# Side-chain changes in an antibody Fv modelled against a bacterial acylphosphatase

The starting design was an antibody Fv that sat against an acylphosphatase from Betaproteobacteria, mainly through CDR-H2 and CDR-L3. All structures and binding outcomes here were computed, and no affinity was measured.

Target sequence: MATSERVCRHLSIHGRVQGVWYRESMRQFAESRAITGWVRNRMDGSVEAMVQGAPEAVEAIIRWAHRGPEAAQVDRVDVSAGDGDFPTFEKRTTG

Starting design: VH: QVQLVQSGGGVVQPRRSLRLSCAASGFTISDSQMHWVRQAPGKGLEWVAVITGKRKYKYYADSVKGRFTVSRDNSKNTLYLQMNSLRAEDTSVYYCARVPPKLDAPLPNPTMFDTWGQGTLVTVSS VL: QPVLTQPPSASGSPGQRVTISCSGSSSNIGRNFVNWYQQLPGTAPKLLIYSNNKRASGVPDRFSGSKSGTSASLAISGLQSEDEAVYYCAANDDDSDEPNVFGGGTKLTVL

Predicted starting complex, target first:
């Protein structure tokens, strides 16, 4: 039985994940599943994200994140508890 | 051996639609990223859209989002660009272009267009 | 202005060497491969150099590419009249919503 709870997770995504439409692809996935949060490039070459939504949707975007878009080569996704309350899903500037 | 042959251009009034075609031979179109790049008369190259290989991700330039749709028909080995709500500034030669399959090229290199179509002129004028 | 900046024109005499610059930033040239295209008058662009310094099939070795920091350079030695064309650099920009970026193009005239 699925709950109506909203969960939030922080992702740190490593590999060849920049310059491959990773952020835009995550935004498209998030939009299709009513996921909110954000995604950004990091200066160390990784991608960082916060994903919030229904437990099943958040689980799905995490599975997707391990593969990424077709051009990406994802080596590792570090998942931890997230926080915040996000009305939309946004792409953020590099930081 | 690898070829892209384009069709479907022409002269059209503003707010109307056109569909461009780009027929591929010498490779399986679903194995490659397929792009549209345009060039306004006397101007430089501007990236327009892409459809990726098996998983069919689609990305668009901001100037065409919501108006243009990239697609392909694998059974016909053909790429399409549906252009709706055309504007005068869409007047360009439109090229289709291939990024080679992963096995044939270093990755990631999504601006490595190793094969281009001959170009199709679209003129939007009243 | 294009994100990648090229001089709008260049010129040289037959047999000489010419270089064409392409200036970008840490989010594009600084992190990503640079490709170069040759567009002869009235024709589609043709891949000339890929992955910063690799020549495409059939491209003579008098064409060479290089990259340093956030800038790239195309060099043409032994200049010939058939080299008269427009040359474009291209790279991804990691921070852009439109990551596929071309330079504005450099028209090379052979004197």

Heavy- and light-chain residues carry the prefixes H: and L:, and target residues carry none. Numbering is sequential along each chain.

CDR-H2 surrounded Glu70 with hydrogen bonds and reached the helix bearing Glu24, Ser25 and Gln28. CDR-L3 lay along the loop from Gln18 to Trp21 and extended to Lys91 and Thr94. CDR-H3 touched Arg16 and Trp21.

## 1. H:Pro110Leu

H:Pro110Leu was predicted to strengthen binding and became the current lead. In CDR-H3, the proline had rested against Trp21, whereas leucine reached Val20 and Ala71. The backbone of H:Pro106 also gained a hydrogen bond to Arg16. The longer aliphatic side chain probably suited this nonpolar patch better.

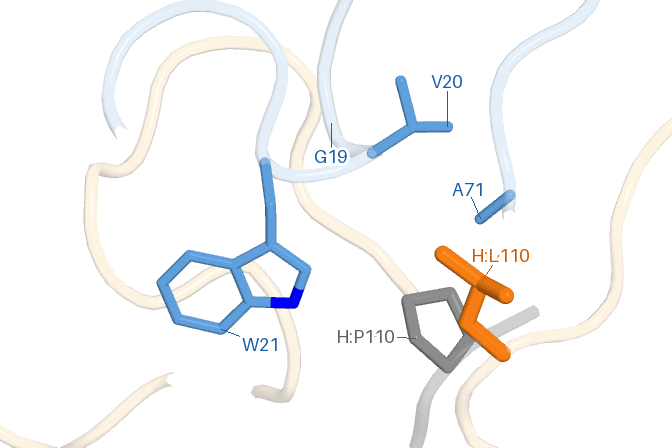
H:Pro110Leu is shown near Val20, Trp21 and Ala71, with the old side chain gray, the new one orange and target residues blue. Each close-up shows one of several predicted models, with close polar atoms joined by dashes; only those that persist from model to model count as bonds in the text.

## 2. H:Tyr57Phe/L:Asn100Trp

Predicted affinity decreased sharply with H:Tyr57Phe/L:Asn100Trp, and the mutant was dropped. In CDR-H2, the tyrosine had contacted Ser25, Pro69 and Glu70 and hydrogen-bonded to Trp64. Phenylalanine, lacking the hydroxyl, only grazed Ser25. The CDR-L3 tryptophan made fuller contact with Trp21 than asparagine had, while L:Arg31 lost its bond to Gln18. Losing the tyrosine's anchor was a plausible cause, but neither change was tested alone.

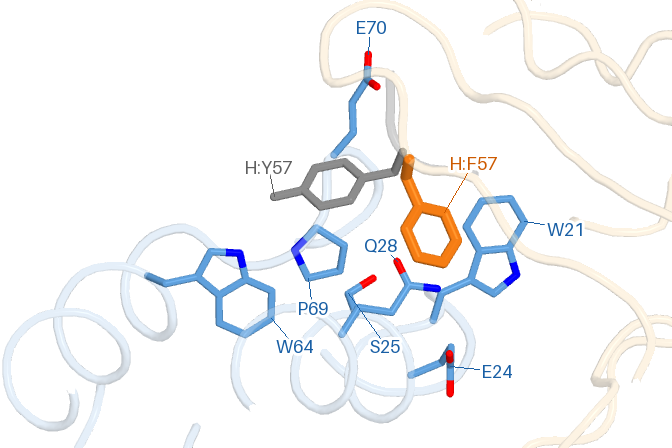
H:Tyr57Phe is shown with Ser25, Trp64, Pro69 and Glu70.

## 3. H:Gly53Ser

H:Gly53Ser was expected to hurt binding and was not retained. Serine kept this CDR-H2 position's backbone hydrogen bond to Glu70 and added one from its side chain. However, H:Thr52 lost its packing against Glu70, and H:Arg55 lost its backbone bond to it. Even a small side chain appeared to disturb the loop's fit around the glutamate.

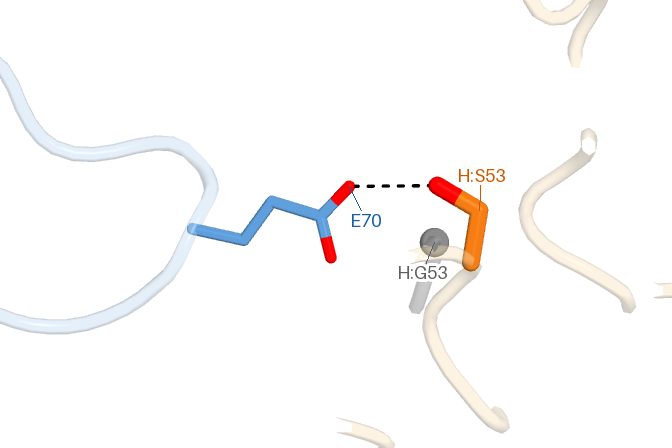
H:Gly53Ser is shown beside Glu70.

## 4. L:Asn92Leu

L:Asn92Leu gave a predicted loss, so the current lead stood. The CDR-L3 asparagine had hydrogen-bonded to the backbone of Gly19, which leucine could only lie against. H:Thr52 also lost packing with Glu70. An exposed stretch of target backbone probably favored a polar partner here.

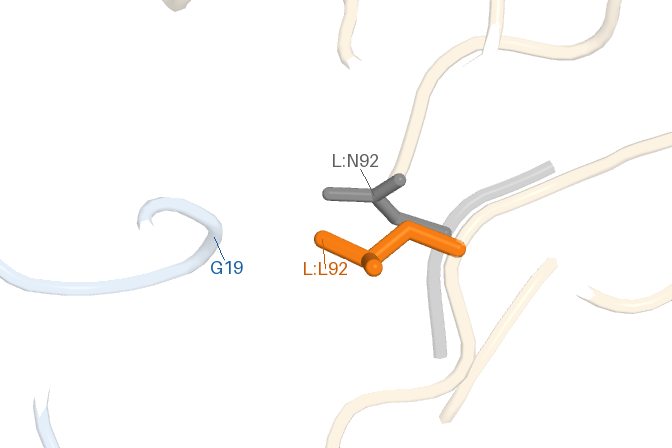
L:Asn92Leu is shown beside Gly19, with the old binder overlaid on the new pose.

## 5. L:Pro99Gly

Predicted affinity increased with L:Pro99Gly, which was carried forward. The proline had touched Trp21, and glycine made no lasting target contact. Instead, H:Gln33 and L:Asp97 settled against Trp21, and L:Asp97 bonded to the backbone of Glu24. Removing the rigid ring may have freed CDR-L3 to fit its neighboring residues more closely to the target.

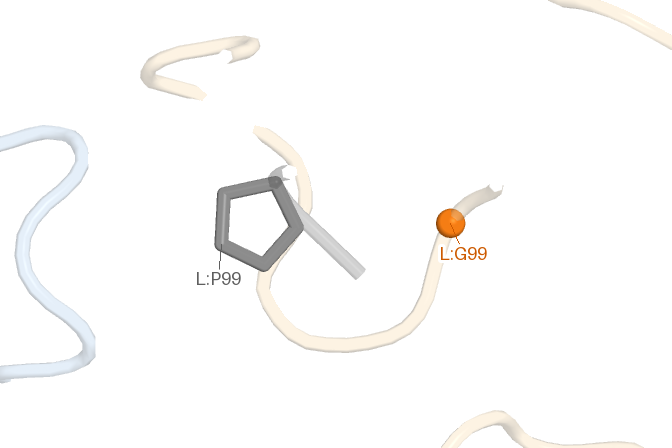
L:Pro99Gly is shown with the old binder overlaid on the new pose and no target residue near enough to draw.

## 6. H:Gln33Phe/L:Asp94Asn

H:Gln33Phe/L:Asp94Asn was predicted to boost binding and became the current lead. In CDR-H1, glutamine had contacted only Trp21, while the phenylalanine ring spanned Trp21, Glu70 and Ala71. In CDR-L3, asparagine preserved the aspartate's packing with Gln18 and Gly19 and its backbone bonds to Arg23 and Asn41.

H:Leu103 gained contacts with Arg16, Glu70 and Ala71, although H:Leu110 left Ala71 and L:Arg31 lost its bond to Gln18. Broader nonpolar coverage may have contributed, but the two changes were not separated.

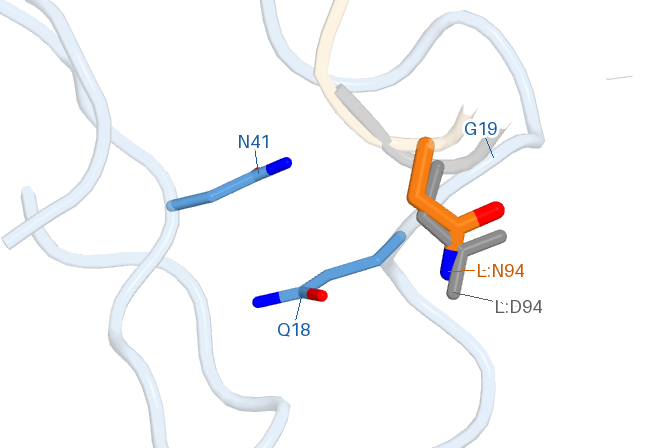
L:Asp94Asn is shown with Gln18, Gly19 and Asn41.

## 7. H:Pro106Glu

H:Pro106Glu left predicted affinity essentially unchanged and was not adopted. Both residues merely brushed Arg16 from CDR-H3, and the glutamate formed no salt bridge despite its complementary charge. Elsewhere, L:Glu98 gained contact with Glu24, and H:Leu103 lost a backbone bond to Gln73. This side chain seemed too peripheral to matter much.

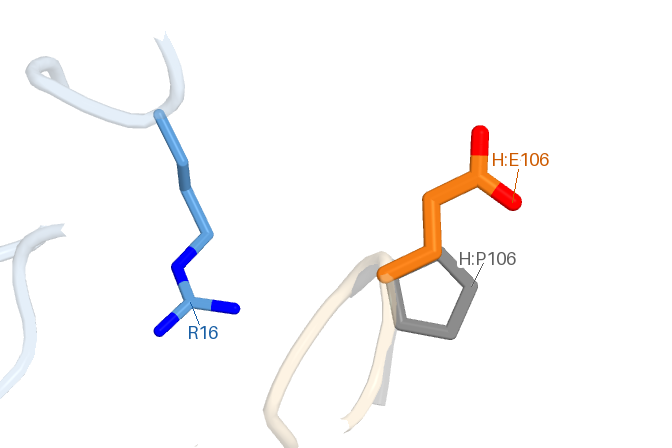
H:Pro106Glu is shown near Arg16.

## 8. L:Glu98Thr

L:Glu98Thr was predicted to be neutral, and the current lead was kept. The CDR-L3 glutamate had formed a salt bridge with Lys91 but also sat near the negatively charged Glu24. Threonine removed both interactions and made only marginal contact with Glu24. The lost attraction and relieved repulsion may have cancelled.

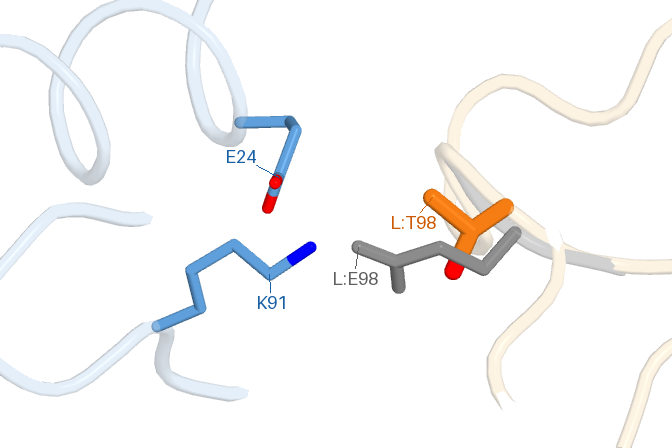
L:Glu98Thr is shown with Glu24 and Lys91.

## 9. H:Arg55Lys/H:Leu110Val

H:Arg55Lys/H:Leu110Val was predicted to diminish binding and was set aside. Despite their like charges, the CDR-H2 arginine had lain against Arg67, and it had also bonded to the backbone of Gly68. Lysine kept only the contacts with Glu70. Valine retained Trp21 but, unlike leucine, did not reach Val20. Both replacements covered less of the target, and either could have been responsible.

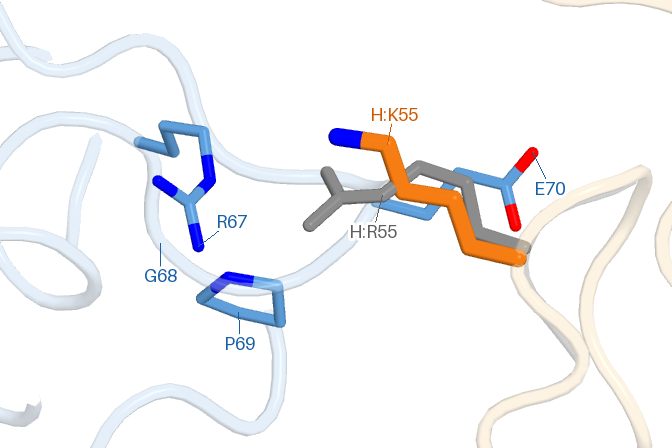
H:Arg55Lys is shown with Arg67, Gly68 and Glu70.

## 10. H:Tyr59Leu

Predicted affinity decreased with H:Tyr59Leu, which was not kept. The CDR-H2 tyrosine had lain across Trp21, Glu24 and Ser25, hydrogen-bonding to the serine. Leucine kept the first two contacts but lost Ser25, and L:Asp97 lost its backbone bond to Trp21. New contacts arose elsewhere, but apparently did not replace the ring's reach and its hydroxyl.

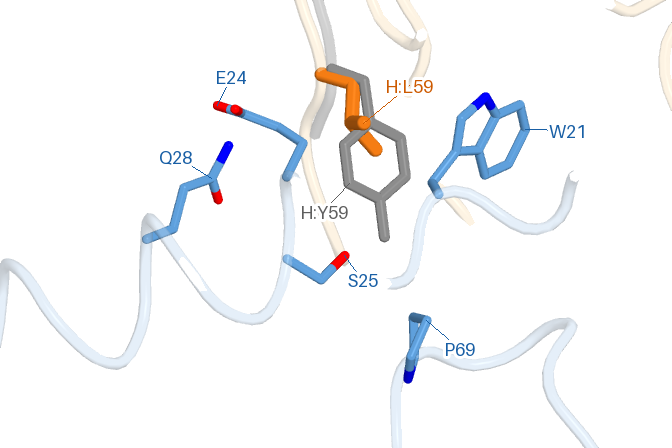
H:Tyr59Leu is shown with Trp21, Glu24 and Ser25.

## 11. H:Gly53Asn/L:Asp97Leu

A predicted loss followed H:Gly53Asn/L:Asp97Leu, leaving the current lead in place. Asparagine kept the backbone bond to Glu70 and pressed against it, while H:Tyr57 lost contact there. The CDR-L3 aspartate had made salt bridges with Arg23 and Lys91 and hydrogen bonds with Trp21 and Glu24. Leucine exchanged these for nonpolar contact from Gly19 to Trp21, and L:Asn92 lost its bond to Gly19. Because serine at H:53 had already been unfavorable, the loss could not be assigned to leucine alone.

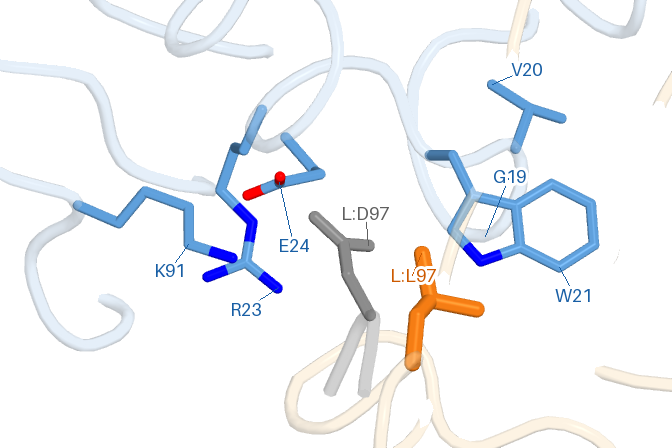
L:Asp97Leu is shown with Gly19, Val20, Trp21, Arg23, Glu24 and Lys91.

## 12. H:Leu110Pro

The reversion H:Leu110Pro was predicted to weaken binding and was discarded. Leucine had contacted Val20 and Trp21, whereas proline held no stable contact. H:Leu103 also lost its interactions with Arg16, Glu70 and Ala71, suggesting that leucine at H:110 helped position the wider CDR-H3 loop.

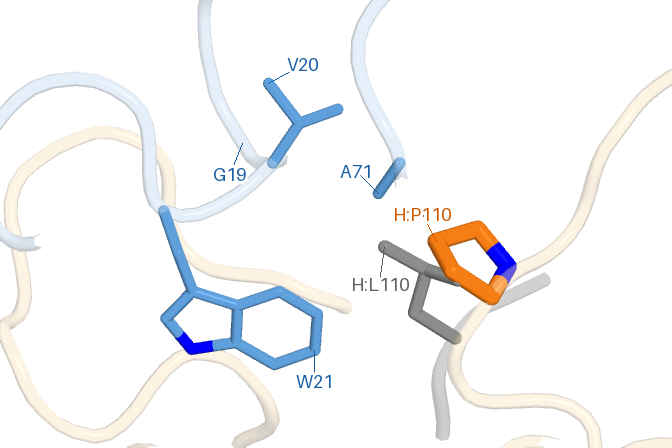
H:Leu110Pro is shown with Val20, Trp21 and Ala71.

## 13. L:Asp95Pro

L:Asp95Pro was expected to hurt binding, so the aspartate stayed. This CDR-L3 residue had bonded to Arg23 through its backbone and also to Asn41 and Thr94. Proline only skimmed all three, and H:Leu110 lost contact with Trp21. Proline has no polar side chain and constrains the backbone, which probably explained the lost bonds.

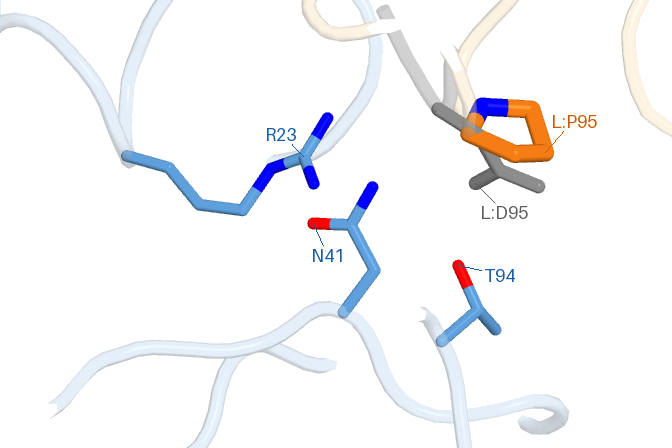
L:Asp95Pro is shown with Arg23, Asn41 and Thr94.

## 14. H:Gly53Ile/H:Leu110Ile

H:Gly53Ile/H:Leu110Ile produced a large predicted loss and was rejected. Isoleucine at H:53 kept the backbone bond to Glu70, but H:Tyr57 lost Ser25. At H:110, isoleucine touched Trp21 but missed Val20, as valine had, and H:Leu103 lost contacts with Arg16 and Glu70. Branching near the backbone may have fitted poorly in both loops, although the separate effects were unresolved.

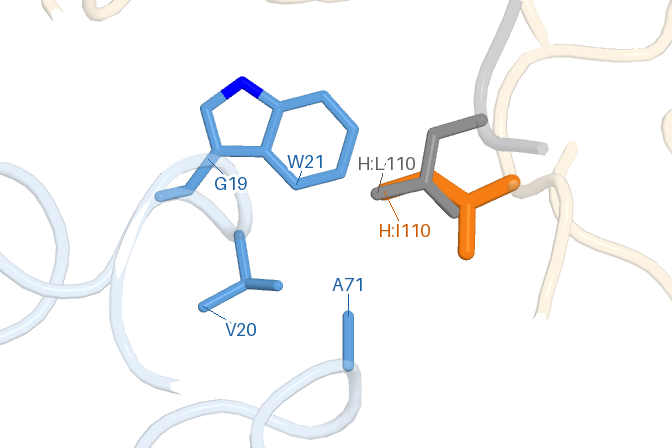
H:Leu110Ile is shown with Val20, Trp21 and Ala71.

## 15. L:Asp97Thr

L:Asp97Thr made no appreciable difference to predicted binding and was not carried forward. Threonine gave up both salt bridges and the bond to Glu24. It kept the packing and backbone bond with Trp21 and added contact with Gly19. The salt bridges therefore appeared dispensable, at least with the hold on Trp21 preserved.

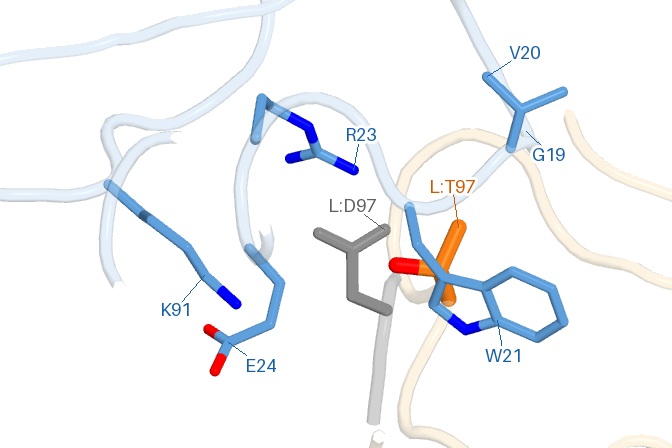
L:Asp97Thr is shown with Gly19, Trp21, Arg23, Glu24 and Lys91.

## The best design and what the target favors

The best design was mutant 6, carrying H:Gln33Phe/H:Pro110Leu/L:Asp94Asn/L:Pro99Gly. It showed a large predicted gain over the start, with a confidently modelled interface.

Final design: VH: QVQLVQSGGGVVQPRRSLRLSCAASGFTISDSFMHWVRQAPGKGLEWVAVITGKRKYKYYADSVKGRFTVSRDNSKNTLYLQMNSLRAEDTSVYYCARVPPKLDAPLPNLTMFDTWGQGTLVTVSS VL: QPVLTQPPSASGSPGQRVTISCSGSSSNIGRNFVNWYQQLPGTAPKLLIYSNNKRASGVPDRFSGSKSGTSASLAISGLQSEDEAVYYCAANDNDSDEGNVFGGGTKLTVL

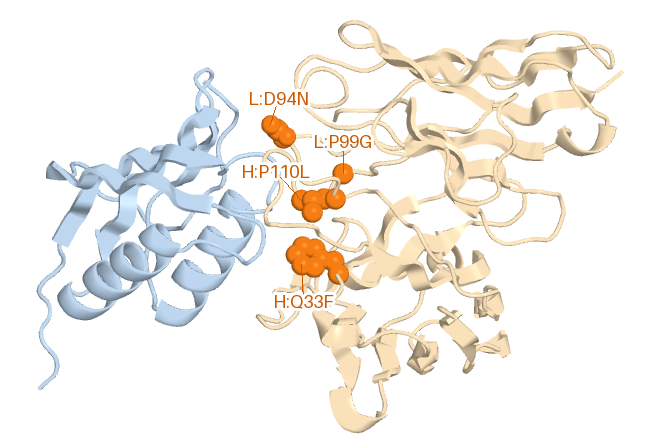
The whole final complex is shown with the target pale blue, the binder pale orange and side chains that differ from the start as orange spheres.

The predictions favored nonpolar coverage of Val20, Trp21 and Ala71, supplied by leucine at H:110 and phenylalanine at H:33, the latter tested only alongside L:Asp94Asn. In CDR-H2, they favored glycine at H:53 beside Glu70 and tyrosine at H:59 against Ser25. Paired changes also supported keeping H:Arg55 and H:Tyr57, though less directly. In CDR-L3, they favored hydrogen-bonding side chains at L:92 and L:95 and a flexible glycine at L:99. Charge mattered little in single changes at H:106, L:97 and L:98.

On this computed evidence, a binder should avoid side chains at H:53, proline at H:110, L:95 or L:99, and nonpolar replacements that remove hydrogen bonds to Gly19, Ser25 or, less certainly, Trp64.